The surface that this binder covers is built mostly from helices, and it mixes nonpolar and aromatic side chains with small polar groups and several acidic residues. It belongs to an HPt (histidine-containing phosphotransfer) domain-containing protein from Tindallia californiensis, and the binder is a nanobody. All structures and effects on binding described here come from computation, not measurement.

Target sequence: MVMIDIERFMNEAEIDQETARELYGLFLDDLVQQKDSLEKQIRMKDVSEICRTVHSIKGIAGTYYACQLEKKAAFVERVILSRELFPADQCDALLEEIIKTIHDTKMIMER

Starting nanobody: QVQLVESGGGLVQAGGSLRLSCAASGFTLSNVSNHWYRQAPGKEREWVAAIYPVSGSTHYADSVKGRFTISRDNAKNTVYLQMNSLKPEDTAVYYCNVLGRDGFGPLYRYWGQGTQVTVSS

Structure prediction before any mutation:
């Protein structure tokens, strides 16, 4: 199962593995910050802030070819925009996918 | 045509401030990660700061935290690096860099030409 398509990332950016590791390190740092923010926003049920954070996660996940994370973030964004309601189950599923993506990013950086 | 143009470099005394600009044409900065790198003479290029797409989340190298601030003006399609409390060791050519995708297109990564920053004792 390919959670992060690093070969496509490297080929399209025309970079070597060492440079890709540096960039994925920054991606990892951003994901950790976004996860911490999203957890707080979910506890507060702050739907407008959740939407902004989810939109941001969708964007950076797409850039780094974290495809499942991108898909989950896009789905949560669509639910918020179409329904206006706090989507507790979808937010929880997104947090789980962020955690998986953090783990997979760490494994890529160590290989 | 895609282009990144840095400006705002120059000579400044230690403790002083400079504001670098990176103006983009041919693509939209709010959809990309924007990075500043720097390269001092005889040294490898090092990452300085990043502002991430959409939310504008910011990240900094430890050596510049608390002194440098990256920001983005979406209306002007420009990224800035405000550099305060400058030190001689900040002397370098500063490069603007972007990493992103337009929609479902391929990933792209572009560099500016660089702007010289010289901090005198």
């Amino acid at each position: 199962m390919v959670m992060i398509d690093i070969e496509r990332f490297m080929n399209e950016a025309e970079i070597d593995q060492e440079t890709a590791r540096e960039l994925y390190g920054l991606f990892l740092d951003d994901l950790v910050q976004q996860k911490d923010s999203l957890e707080k926003q979910i506890r507060m049920k702050d739907v407008s802030e959740i939407c902004r954070t989810v939109h941001s996660i969708k964007g950076i996940a797409g850039t780094y070819y974290a495809c499942q994370l991108e898909k989950k973030a896009a789905f949560v964004e669509r639910v918020i925009l179409s329904r206006e309601l706090f989507p507790a189950d979808q937010c929880d599923a997104l947090l789980e996918e962020i955690i998986k993506t953090i783990h997979d990013t760490k494994m890529i950086m160590e290989r | 045509q895609v282009q990144l143009v840095e400006s705002g470099g120059g000579l400044v005394q230690a403790g002083g401030s400079l504001r670098l600009s990176c103006a983009a044409s041919g693509f939209t900065l709010s959809n990309v990660s924007n990075h500043w790198y720097r390269q001092a003479p005889g040294k490898e290029r090092e990452w300085v700061a990043a502002i991430y797409p959409v939310s504008g989340s910011t990240h900094y190298a430890d050596s510049v935290k608390g002194r440098f601030t990256i920001s983005r003006d979406n209306a002007k399609n420009t990224v800035y690096l405000q550099m305060n409390s400058l030190k001689p060791e900040d002397t370098a050519v500063y490069y603007c860099n972007v990493l992103g995708r337009d929609g479902f297109g391929p990933l792209y990564r572009y560099w500016g030409q660089g702007t010289q920053v010289t901090v005198s004792s």

Residues are numbered sequentially along each chain, not by an antibody scheme. At the start, the nanobody's CDR2 places Y52 against target L26, D30 and I60, while its V54 and S55 meet target S56. In CDR3, L99 and L107 lie against a patch that includes target F9 and T63, and R101 reaches the backbone of target G62. Framework W47 rests on target L26. Each design is made from the current lead, the best so far, and compared with it.

The first design changes L107D in CDR3 and is predicted to impair binding. The leucine sits among target F9, E12, A13, T63 and Y65, with a backbone hydrogen bond to E12. Aspartate trades all of this for a salt bridge with target R8, and the nanobody shifts on the surface. A charge pair is probably poor compensation for uncovering that patch. The starting sequence remains the current lead.

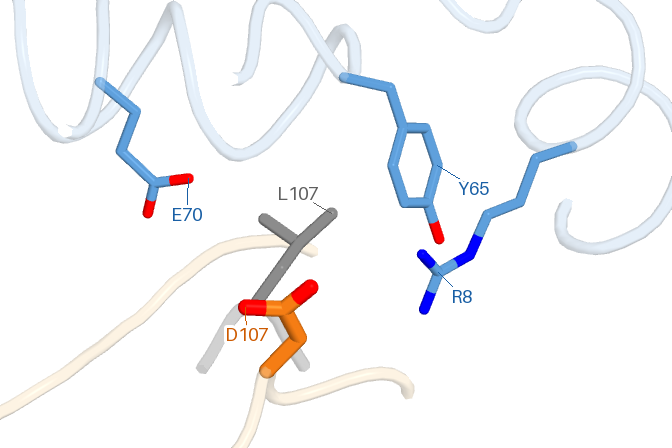
L107D near target R8, Y65 and E70, with the old binder laid onto the new pose; the old side chain is gray, the new one orange and target residues blue. Throughout, dashed lines are the polar contacts of just the one model drawn; only those that persist from model to model count as bonds in the text.

With G103D and R109N together in CDR3, the modelled interface improves. Where glycine has no stable contact, D103 forms a salt bridge with target K58. R109 leans on target I15, whereas the shorter asparagine rests on target A13 and hydrogen-bonds to target E14 and the backbone of E12 and A13. Binder R101 also gains a salt bridge with target E70. Either change could be responsible, and both are carried forward.

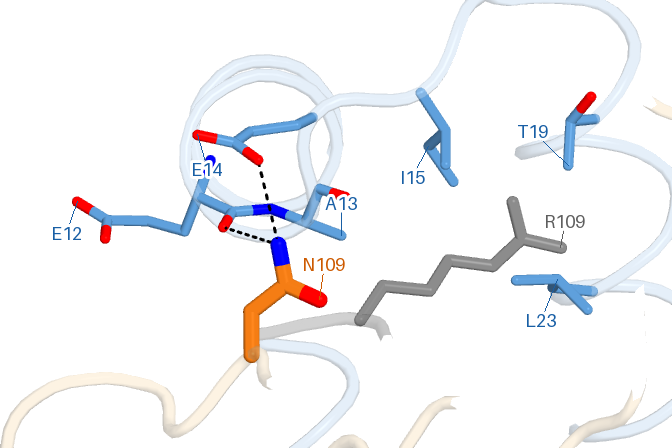
R109N beside target E12, A13, E14 and I15.

L29D, in CDR1, outperforms the current lead in silico. Neither side chain holds a contact with the target, so no direct interaction explains the gain. Elsewhere, binder Y52 exchanges a hydrogen bond to the backbone of target F27 for bonds to the backbone of target S56 and I60, and binder S57 settles against target D30. The effect may be indirect, through the seating of the loops. D29 joins the current lead.

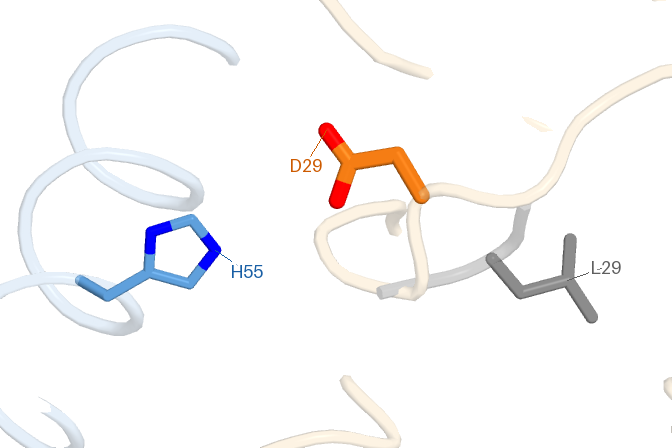
L29D and target H55, with the old binder laid onto the new pose.

The next design, L107R, underperforms in silico. Arginine still lies against target E12 and Y65 and hydrogen-bonds to target Y65 and the G62 backbone, but it gives up leucine's contacts with target A13 and T63. Binder R101 loses its own bond to that backbone, which suggests that the arginines compete. With either charge faring worse than leucine, this site seems to prefer a nonpolar side chain, and L107 stays.

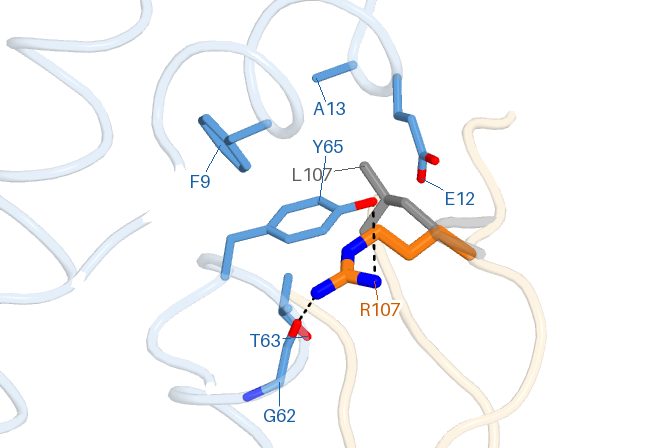
L107R among target F9, E12, A13, G62, T63 and Y65.

Pairing T58S in CDR2 with P106L in CDR3 is predicted to impair binding severely. T58 only grazes target L26 and D29, P106 only grazes target R8, E12 and Y65, and neither replacement makes a lasting contact. Binder Y52 and H59 lose hydrogen bonds to target S56 and D29, respectively. Proline and branched threonine may help shape their loops, though their roles cannot be separated here. Neither change is kept.

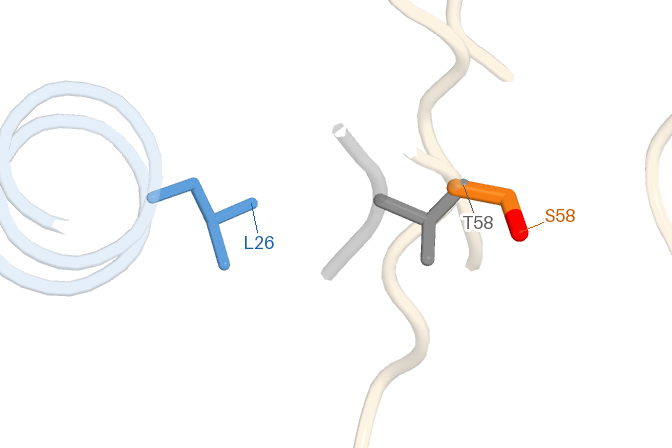
T58S next to target L26.

When N34P in CDR1 accompanies N109S, the modelled interface deteriorates. Serine keeps asparagine's contact with target A13, including the backbone hydrogen bond, but loses the bond to target E12. Position 34 has no regular partner in either form, although proline removes a backbone NH and could disturb the nanobody's own structure. The cost may come from either change, and the current lead stands.

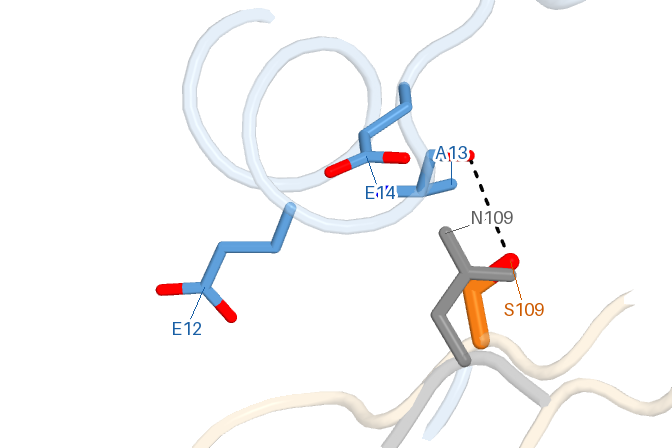
N109S beside target E12, A13 and E14.

S33L, in CDR1, is predicted to impair binding. The serine lightly brushes target L26, T63 and Y64, while leucine presses against target I60, T63 and Y64. However, binder Y52 loses its hydrogen bonds to the backbone of target S56 and I60, and binder S57 loses its bond to target D30. The added bulk probably displaces CDR2, so a new nonpolar contact can cost more than it brings. Serine is retained.

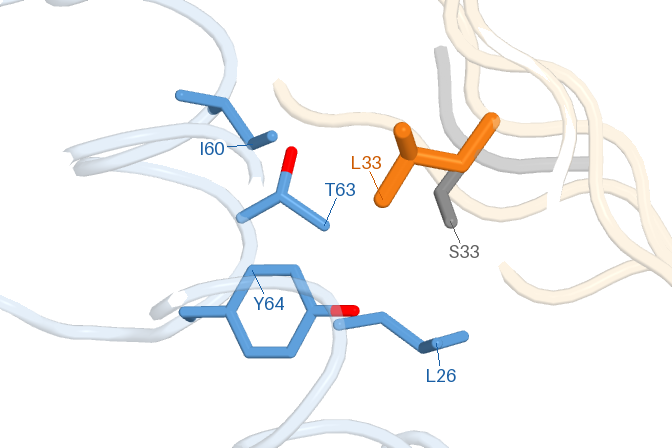
S33L with target L26, I60, T63 and Y64.

The design carrying R101I in CDR3 underperforms by a wide margin in silico. Arginine lies along target G62 and Y65, donates a hydrogen bond to the G62 backbone and pairs with target E70. Isoleucine offers only nonpolar contact with target G62 and T63. It removes a like charge from the vicinity of target R8, but arginine's reach and polar tip appear to be worth much more than that relief. R101 stays.

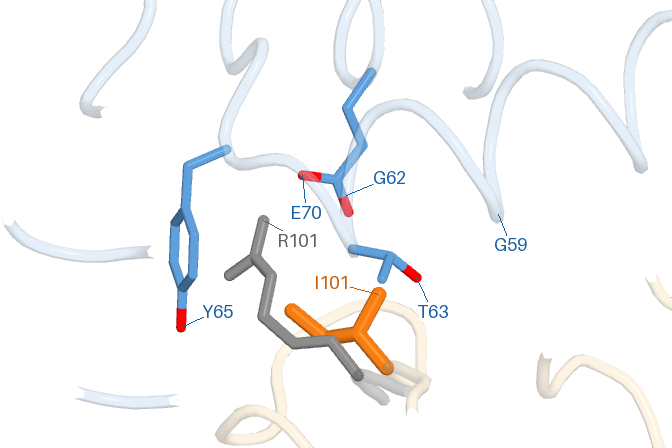
R101I near target G59, G62, T63, Y65 and E70.

G105W, also in CDR3, leaves predicted binding about the same. Glycine skims target R8 and Y65, and the tryptophan finds no consistent partner, probably because it points away from the surface. Binder L107 gains contact with target F9, while binder F104 loses contact with target E70 and K71. The large ring is tolerated but is not adopted.

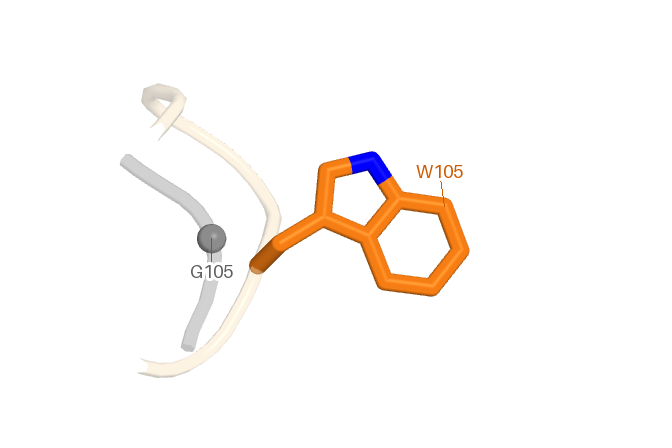
G105W, with no target residue close enough to be drawn.

Combining S57W in CDR2 with N109G makes the modelled interface deteriorate. Tryptophan lies against target D30 and Q33 but lacks serine's hydrogen bond to D30. Glycine gives up asparagine's bonds to the backbone of target E12 and A13. Both changes remove polar interactions, so either could account for the decline, and both are dropped.

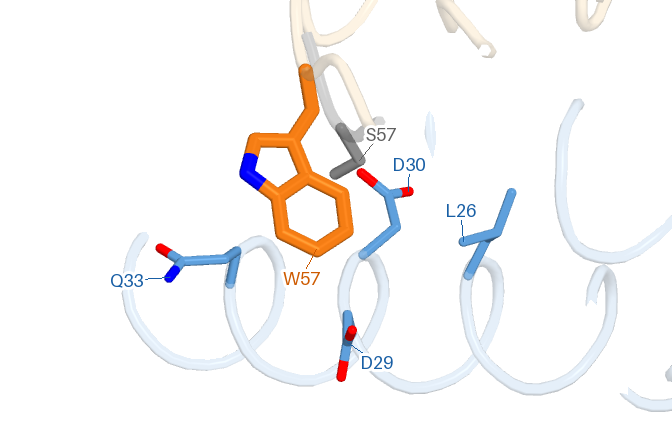
S57W beside target L26, D29, D30 and Q33.

V54S, in CDR2, is predicted to improve binding greatly. Valine simply rests against target S56, whereas serine hydrogen-bonds to it. Binder Y52 also gains contact with target S56, and the backbone of binder S55 bonds to target Q33, although CDR3 loses some contact with target E12 and Y65. A small hydroxyl plausibly suits this polar spot and lets CDR2 sit closer. This design becomes the current lead.

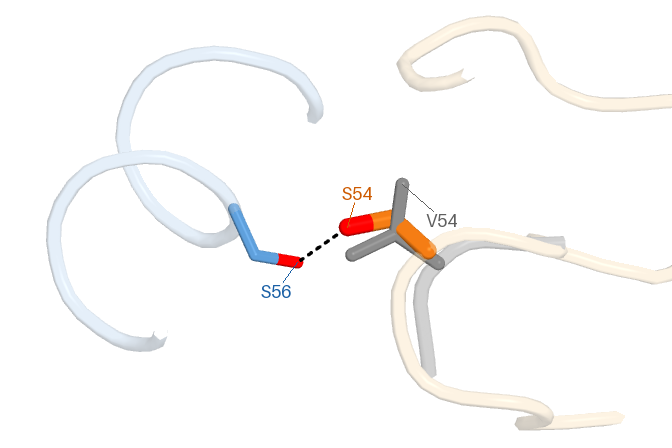
V54S and target S56.

With H35F in CDR1 and Y52L in CDR2, the modelled interface deteriorates sharply. Phenylalanine touches target L23, as histidine does. Leucine preserves tyrosine's contacts with target L26, D30 and I60, but no longer meets target S56 or bonds to the backbone of S56 and I60. In CDR1, N31 and S33 lose hydrogen bonds to target H55 and Y64, respectively. The loss cannot be assigned to one change, and neither is kept.

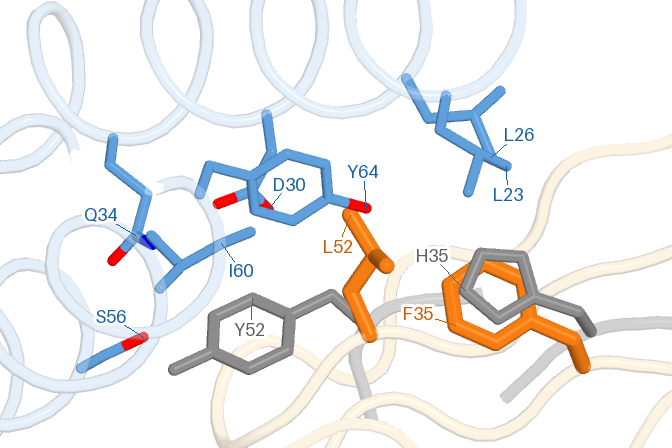
Y52L and H35F among target L23, L26, D30, S56, I60 and Y64.

S54G underperforms the current lead in silico. Glycine has no hydroxyl to bond with target S56 and hardly reaches it, and binder Y52 stops resting against that residue too. Since both valine and glycine fall short of serine, the benefit probably comes from the hydrogen bond more than from small size alone. S54 is retained.

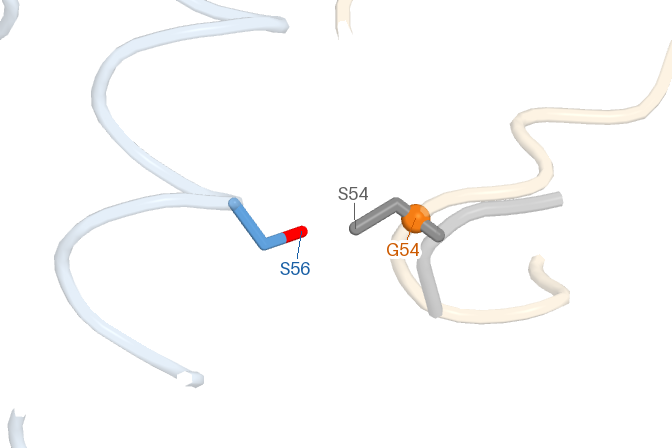
S54G and target S56.

Y52F, which removes only a hydroxyl, is predicted to impair binding. Tyrosine touches target L26, D30, S56 and I60 and bonds to the backbone of S56 and I60. Phenylalanine makes no such bonds, and its ring lies against target G59 and I60. The hydroxyl therefore seems both to engage the target backbone and to position the ring. The current lead keeps its tyrosine.

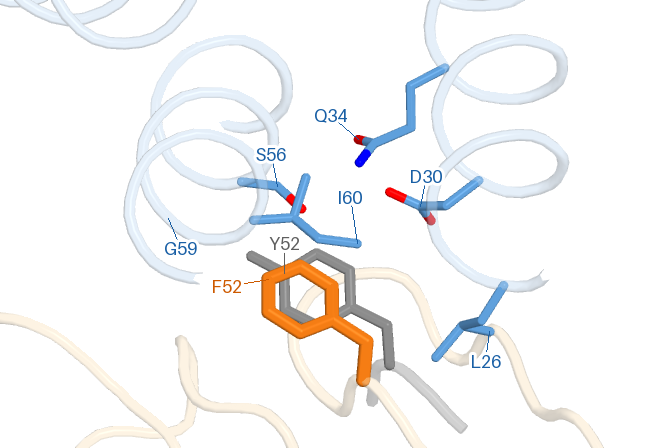
Y52F among target L26, D30, S56, G59 and I60.

A design that joins Y52L with T58R underperforms in silico. Leucine again keeps contact with target L26, D30 and I60 without tyrosine's hydrogen bonds, and arginine, like threonine, makes only glancing contact with target L26. Binder N31 also loses its bond to the backbone of target H55. The result fits a preference for tyrosine, though it does not isolate Y52L, and both changes are set aside.

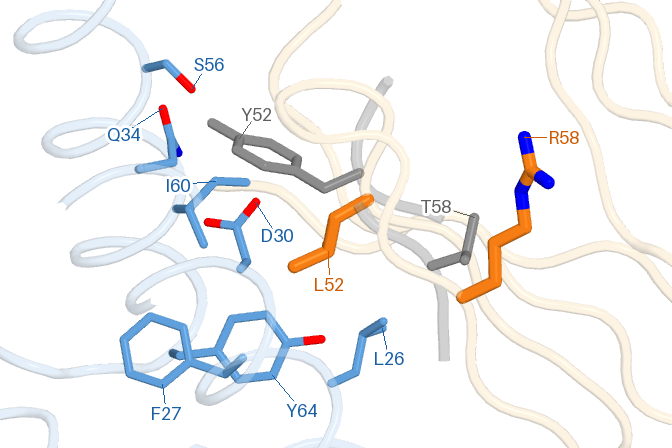
Y52L and T58R with target L26, F27, D30, S56 and I60.

S57D, in CDR2, is predicted to impair binding severely. Serine hydrogen-bonds to target D30 and Q33, whereas aspartate loses those bonds and puts a negative charge beside target D30. Repulsion probably adds to the cost. Tryptophan at this position also lacks the hydrogen bond to that acid, which is consistent with a need for a small donor. Serine stays.

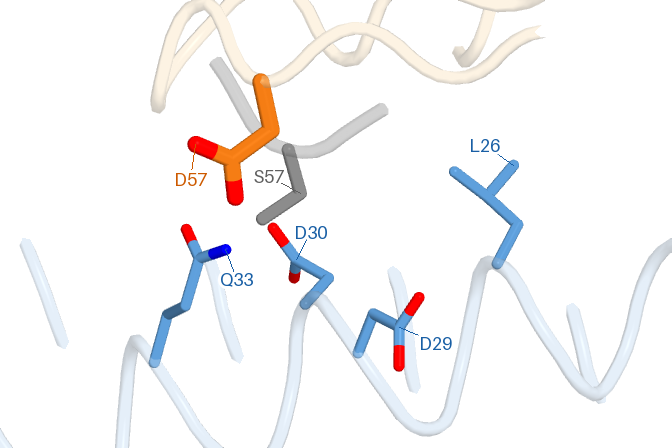
S57D beside target L26, D29, D30 and Q33.

The best design overall carries L29D, V54S, G103D and R109N. It far outperforms the starting nanobody in silico, and its interface is predicted with confidence.

Final nanobody: QVQLVESGGGLVQAGGSLRLSCAASGFTDSNVSNHWYRQAPGKEREWVAAIYPSSGSTHYADSVKGRFTISRDNAKNTVYLQMNSLKPEDTAVYYCNVLGRDDFGPLYNYWGQGTQVTVSS

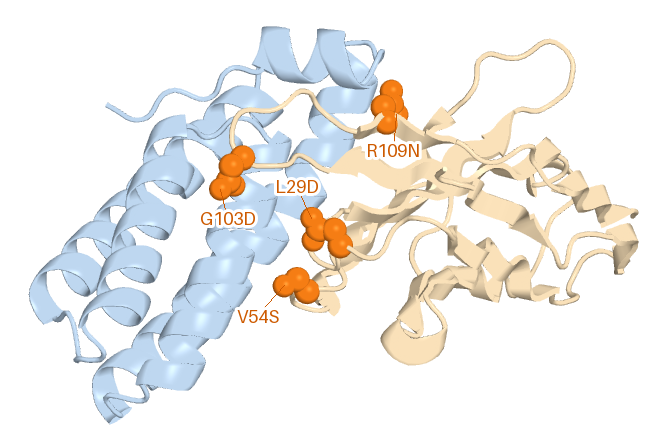
The whole final complex, with the target pale blue, the binder pale orange and the side chains that differ from the start as orange spheres.

Against this target, the predictions favor a CDR2 that surrounds an aromatic anchor with small hydroxyl side chains. Tyrosine at binder position 52 covers target L26 and I60 while bonding to the target backbone. Serine at 54 meets target S56, and serine at 57 meets target D30 and Q33.

In CDR3, they favor arginine at 101 to reach target G62 and E70, and leucine at 107 to cover target E12, A13 and T63. Asparagine at 109 suits the backbone around target A13, though every change there comes paired with another. The aspartates at binder positions 29 and 103 belong to improved designs but hold no steady target contact in the final model, so their roles are less certain.

The predictions disfavor a negative charge facing target D30, either charge at binder position 107, a bulky leucine at 33, and loss of the polar groups at 52, 54 or 101. They also argue for caution with binder T58 and P106, which scarcely meet the target yet are costly to replace together. Added bulk brings no predicted gain in these designs, while the clearest gain comes from matching a polar spot on the target with a small hydrogen-bonding side chain.